# Reading the interface between a minibinder and SarZ

The target was SarZ from Bacteroidales, a helix-turn-helix transcriptional regulator, and the binder was a 64-residue miniprotein.

Target sequence, possibly one domain of the protein: MEQKNTQRVDNLIWRVAKQLNKRKRAVLEEFDLTCSQYDLLAAIWQSTREKKGVIQVDLAERTQIDPMTTSTILRNLQKRNLIIRERGLVNTRTVEIELTYSGSRLYQIAKKQIDQMREETYQSVDQQQIISQLLILSNKLNKSNH

Starting binder: MKYTEKQIEAVRAVVESYKTLNLTPEGQIKVAEGEYEYLSKNNPDVKAMSKEDFVELFLKLMKE

Predicted starting complex, target first:
């Protein structure tokens, strides 16, 4: 019984994660966005609300995307006129990043659809129980790694 | 003329922001609806349009 349940839990976590990612990709395809492009637009939106002079390092840290990949995606977003990249006025060795009008609007419209998908995904599911059990598991895994 | 010149120019300016993207038909509708909700708050020419008319004009101009 317990061995069968532990294997079932492990398999379900993996399957649910894949299904969630597939849903996110499907939503974003309507907007001509990859998940990484969306995540960087979201990071720019959030970071520029917290401070001025947002740079690539801030975005790589927030998204956990490696610096070279982050730079490549940002160049592609700039080509699509979704972001602006300009040298800093105070520190001219840095390149500061902001959303354009269309980048900001596209992000917010896509975010509305992502938020709607998430609301539908967890409808009729006890979210507090999921959060509670995942926190317990996460804490156990962190202790085991020490 | 169904729309004023100012209404056409307002919608065209918005459409130009999205013409470089490969939006699906469903994505175009969602973008048009989102732009209407945003612009109708502070643009009297857009506010004077119904959402349905704004979306219709948006989709028409995307095809140009």
């Amino acid at each position: 019984m317990e061995q069968k349940n532990t294997q079932r839990v492990d398999n379900l976590i993996w399957r649910v994660a894949k299904q969630l990612n597939k849903r996110k990709r499907a939503v974003l395809e309507e907007f001509d966005l990859t998940c990484s492009q969306y995540d960087l637009l979201a990071a720019i939106w959030q970071s520029t609300r917290e401070k001025k002079g947002v740079i690539q390092v801030d975005l790589a840290e927030r998204t956990q995307i490696d610096p070279m990949t982050t730079s490549t995606i940002l160049r592609n977003l700039q080509k699509r006129n979704l972001i602006i990249r300009e040298r800093g006025l105070v520190n001219t060795r840095t390149v500061e990043i902001e959303l354009t009008y269309s980048g900001s609007r596209l992000y917010q419209i896509a975010k509305k659809q992502i938020d709607q998908m998430r609301e539908e995904t967890y409808q009729s599911v006890d979210q507090q129980q999921i959060i509670s059990q995942l926190l317990i598991l996460s804490n156990k895994l962190n202790k085991s790694n020490h | 003329m169904k729309y004023t010149e100012k209404q056409i120019e307002a919608v065209r300016a918005v459409v130009e922001s999205y013409k470089t993207l490969n939006l699906t038909p469903e994505g175009q509708i969602k973008v048009a609806e989102g732009e209407y909700e945003y612009l109708s708050k502070n643009n009297p020419d857009v506010k004077a349009m119904s959402k349905e008319d704004f979306v219709e004009l948006f989709l028409k101009l995307m095809k140009e």

The site was mostly helical. Target F31, L106 and I109 offered a hydrophobic surface, accompanied by the acidic E29, E30 and D32, the basic K79, R80, R105 and K112, and Y101, S102 and Q113. The binder met it with its first two helices and the loop between them.

All structures and outcomes here came from prediction, with nothing measured at the bench. Each variant was built on, and compared with, the best design so far, called the template.

## 1. L23S

Binder L23, in the loop, rested against target F31. Changing it to serine was predicted to destabilize the complex severely, and the binder could no longer be placed reliably. A small hydroxyl side chain probably could not replace the leucine's cover over the aromatic ring.

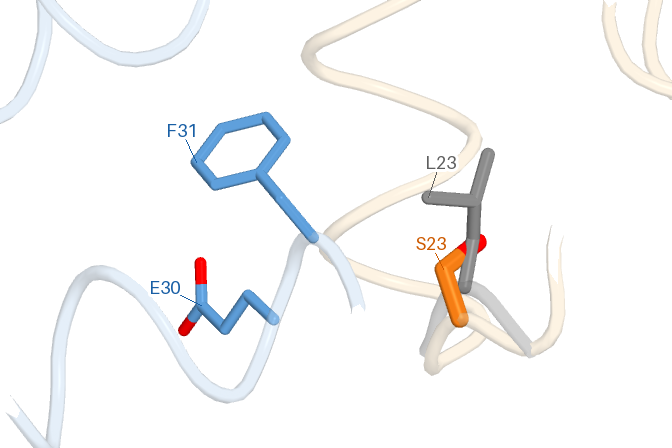
L23S beside target E30 and F31, with the old side chain gray, the new one orange and target residues blue. Dashes in these pictures mark polar contacts in a single prediction; the discussion ignores those that don't recur across predictions.

## 2. L39V

In the binder's second helix, L39 only grazed target Y101. Valine left the predicted stability essentially unchanged and was not kept. It made no persistent target contact, suggesting that the leucine's touch had contributed little.

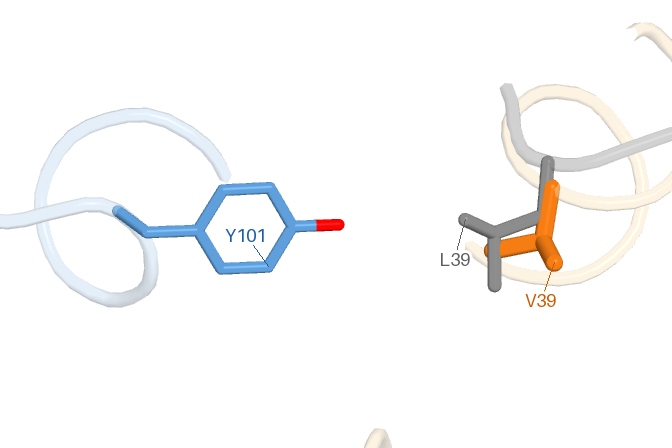
L39V near target Y101.

## 3. N22H

Binder loop residue N22 made a backbone hydrogen bond to target D32. Histidine was predicted neither to stabilize nor to destabilize the complex. The bond persisted, as one would expect of a main-chain interaction.

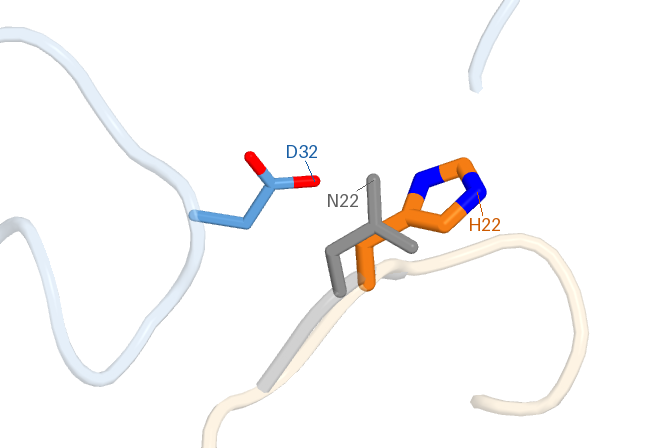
N22H beside target D32.

## 4. Y18L/E35Q

Binder Y18, in the first helix, lay against target L106. Binder E35, in the second, hydrogen-bonded to target Y101 and both leaned on and formed a salt bridge with target R105. Together, the changes were predicted to destabilize the complex greatly, and no dependable binding mode emerged. Losing the aromatic ring, the negative charge or both could have been responsible.

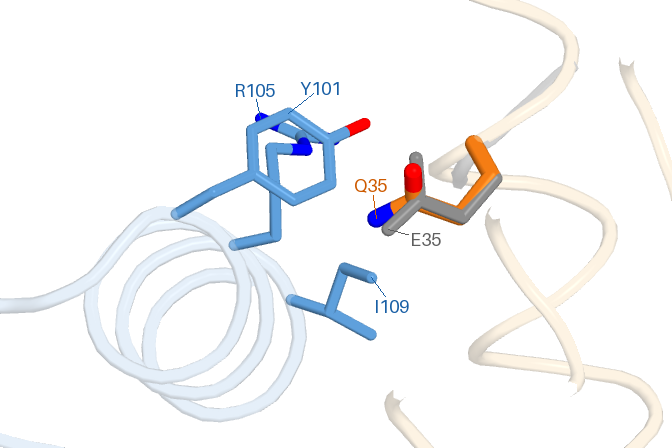
E35Q laid onto the template's pose, with target Y101, R105 and I109.

## 5. T24R

Binder T24, in the loop, sat against target E30, their backbones joined by a hydrogen bond. With arginine, predicted stability stayed about level, and the template stood. The arginine kept those contacts and added a salt bridge to target E29, but among other shifts, binder K30 lost its salt bridge to target E30 and binder N22 its bond to target D32. Gains and losses may have cancelled.

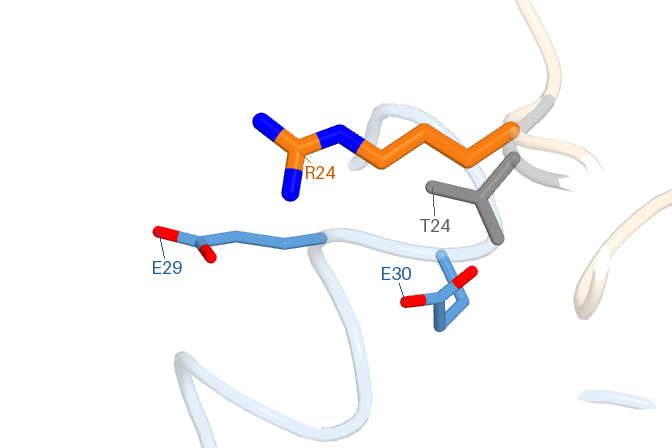
T24R with target E29 and E30.

## 6. K30I

From the second helix, binder K30 paired with the charge of target E30 and lay along target F31 and Q113. Isoleucine had no appreciable effect on predicted stability. It preserved the packing without the salt bridge, while binder T24 gained a hydrogen bond to target E30. The lysine's hydrocarbon stem may have mattered more than its charge.

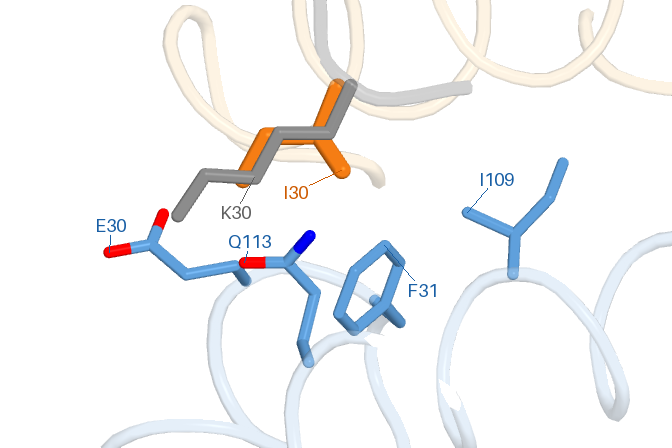
K30I among target E30, F31, I109 and Q113.

## 7. Y18K

Binder Y18, the ring against target L106, was now changed alone, to lysine. The prediction was a strongly destabilized complex, with the binder's position uncertain. A charged, flexible chain probably suited this hydrophobic spot poorly. Both variants lacking the tyrosine had fared badly, consistent with a need for its ring.

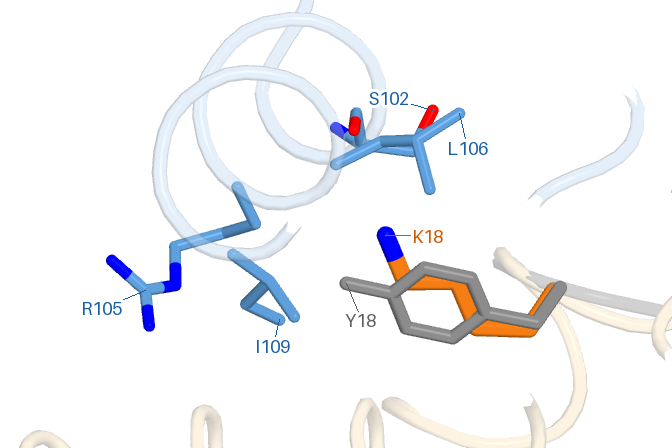
Y18K laid onto the template's pose, with target S102, R105, L106 and I109.

## 8. E26D/L39D

Two residues of the binder's second helix became aspartate: E26, which brushed target E30, and L39, which brushed target Y101. The pair was predicted to destabilize the complex sharply and gave no trustworthy docked arrangement. Such faint contacts did not explain the loss. A charge in place of leucine might have disturbed the binder's fold, but this variant could not separate the changes.

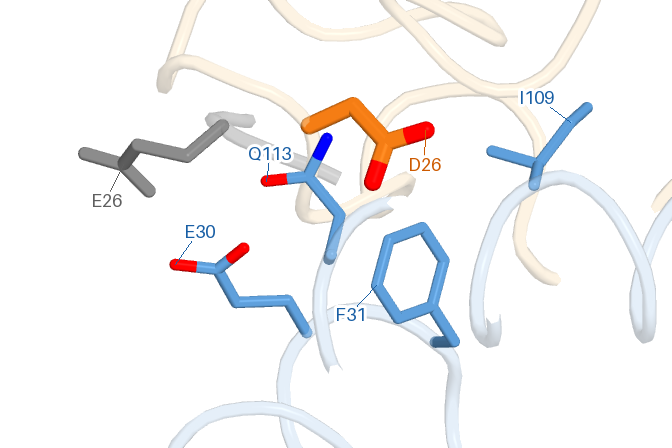
E26D laid onto the template's pose, with target E30, F31, I109 and Q113.

## 9. N22S/G34K

Both binder residues made backbone hydrogen bonds, N22 from the loop to target D32 and G34 from the second helix to target R105. A large destabilization was predicted, and the new contacts could not be read with confidence. Lysine may have crowded a close approach that glycine allowed, bringing positive charge toward target R105, although a contribution from the serine could not be excluded.

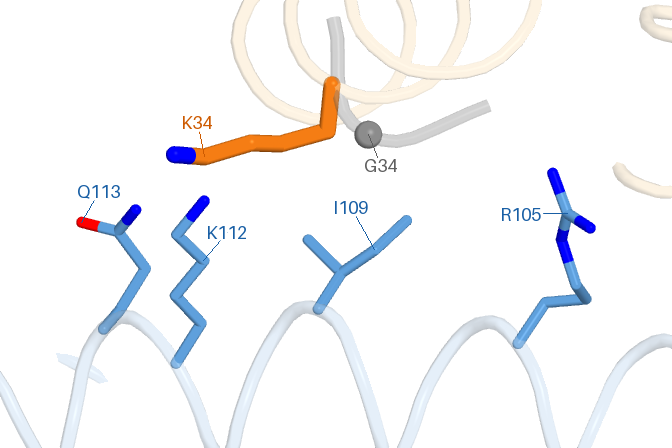
G34K with target R105, I109, K112 and Q113.

## 10. L23M

Binder L23, the loop's contact with target F31, became methionine. This change was predicted to stabilize the complex, and the variant became the template. Methionine reached target E30 as well as F31. Elsewhere, binder Y18, T20 and E35 gained packing against target S102, R80 and Y101, respectively. Unlike serine, the longer, flexible chain stayed hydrophobic, and it perhaps let the loop settle more closely.

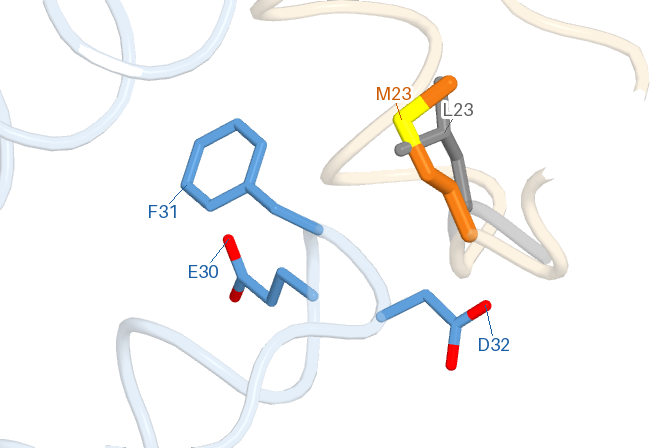
L23M beside target E30, F31 and D32.

## 11. N22R

On the new template, binder N22 still bonded through its backbone to target D32. Arginine proved neutral for predicted stability. It retained the bond but formed no salt bridge with the aspartate, again suggesting that the main chain did the work here.

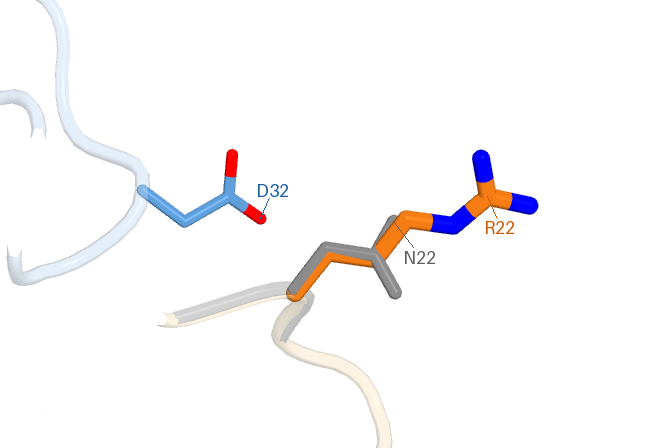
N22R beside target D32.

## 12. T24N

Binder T24, with its packing and backbone hydrogen bond to target E30, was changed to asparagine. The variant was predicted to destabilize the complex and was set aside. Both interactions survived, so the contacts offered no explanation. Asparagine may have favored a different loop conformation from threonine or arginine.

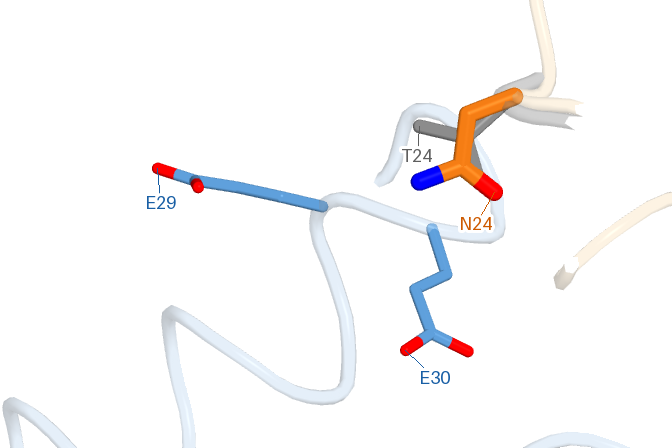
T24N with target E29 and E30.

## 13. E26D

Binder E26, in glancing contact with target E30, was shortened to aspartate on its own. Predicted stability hardly moved, although the new carboxylate sat near the like charge of target E30. This pointed to L39D as the likelier source of trouble in variant 8, with the caveat that the template had since changed.

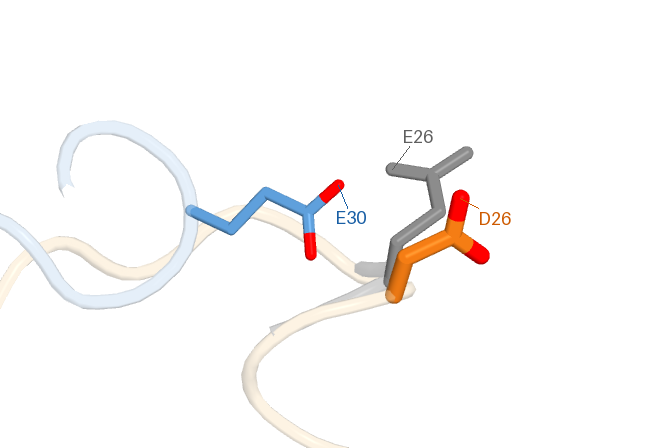
E26D near target E30.

## 14. T20K

Binder loop residue T20 leaned on target R80 and hydrogen-bonded to its backbone. Lysine was predicted to stabilize the complex and joined L23M in the template. It kept the packing but lost the hydrogen bond, so the contacts did not account for the gain. Its greater reach may have suited this edge of the site, despite the basic neighbors.

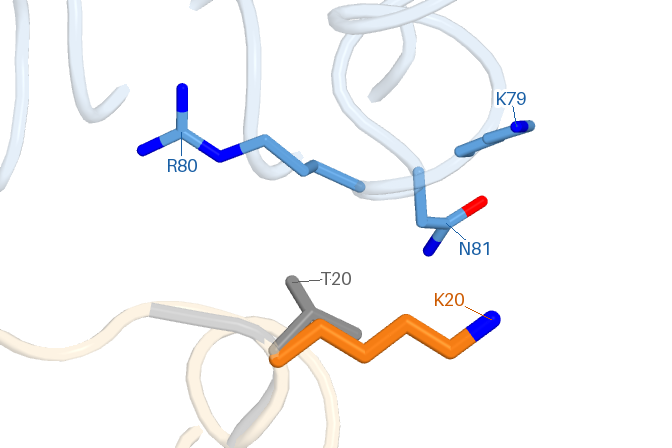
T20K with target K79, R80 and N81.

## 15. S17N

In the first helix, binder S17 only skimmed target Y101 and S102. Asparagine left the complex about as stable in prediction, and the template retained serine. The larger side chain settled against target S102, apparently too small a gain to matter alone.

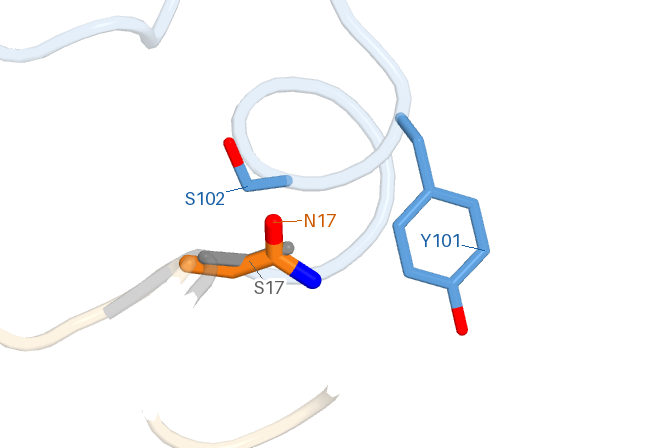
S17N beside target Y101 and S102.

## 16. S17N/D45E

The same change near target Y101 and S102 was combined with one at binder D45, a third-helix residue with no lasting target contact. The combination was predicted to stabilize the complex, and both changes entered the template. Binder N17 now packed against both target residues, and binder K20 gained a hydrogen bond to the backbone of target K79. Binder E45 still made no consistent contact. Since S17N alone had been neutral, D45E presumably helped indirectly, by itself or in concert with the asparagine.

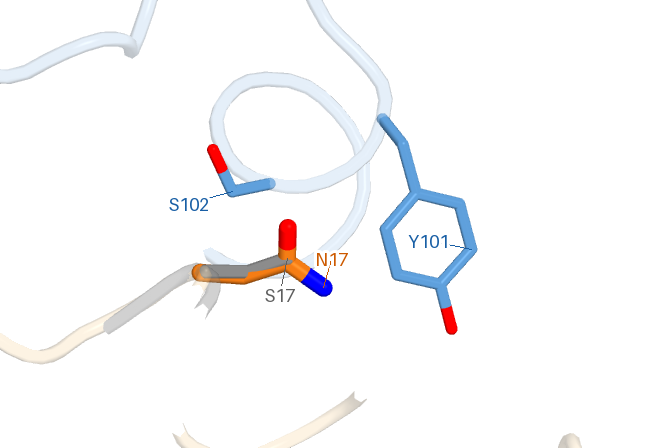
S17N in the double variant, with target Y101 and S102.

## 17. V31W

Binder V31, in the second helix, nestled against target F31 and I109. Tryptophan was predicted to destabilize the complex heavily, leaving no convincing placement for the binder, and the template stood. The indole was probably too bulky for a space that valine already filled.

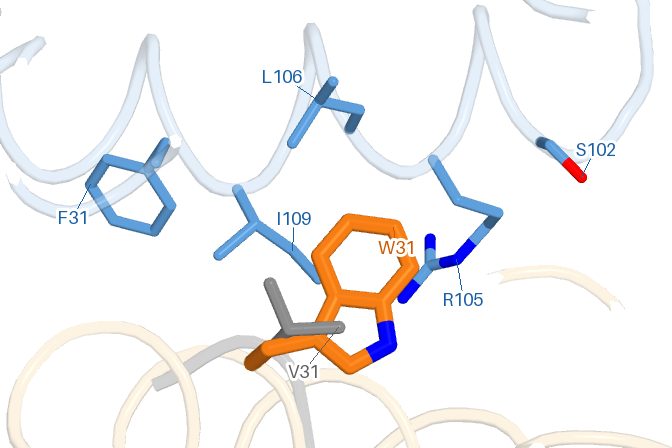
V31W among target F31, S102, R105, L106 and I109.

## The resulting design

The best design was variant 16, carrying S17N/T20K/L23M/D45E. Its interface was modelled with confidence, and its complex was predicted to be far more stable than the starting one.

Final binder: MKYTEKQIEAVRAVVENYKKLNMTPEGQIKVAEGEYEYLSKNNPEVKAMSKEDFVELFLKLMKE

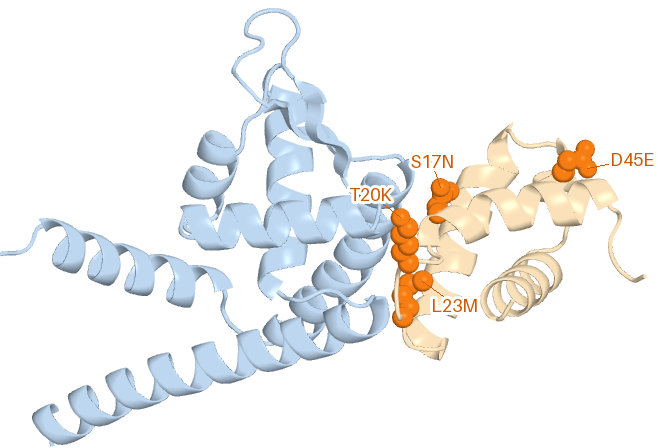
The final complex, with the target pale blue, the binder pale orange and the side chains that differ from the start as orange spheres.

## What SarZ wants from a binder

The predictions favored well-fitted hydrophobic side chains at the center: binder M23 on target F31, a compact V31 against target F31 and I109, and binder L21 on target L106 and R80. They also favored keeping binder Y18, although it was not among the final design's steady contacts.

Around target Y101 and R105, the best design retained binder G34, the acidic E35 and the aromatic Y38, while binder E37 formed a salt bridge with target K112. None of these four was tested alone. In the binder's loop, positions 22 and 24 held target D32 and E30 through the backbone and tolerated some substitution, and binder position 30 accepted lysine or isoleucine. At the edge, the predictions favored binder K20 beside target K79 and R80, and binder N17 when accompanied by E45.

They disfavored serine at binder position 23, lysine at 18, tryptophan at 31 and, less strongly, asparagine at 24, along with the pairs Y18L/E35Q, N22S/G34K and E26D/L39D. Adding arginine near the target's acidic residues brought no predicted benefit.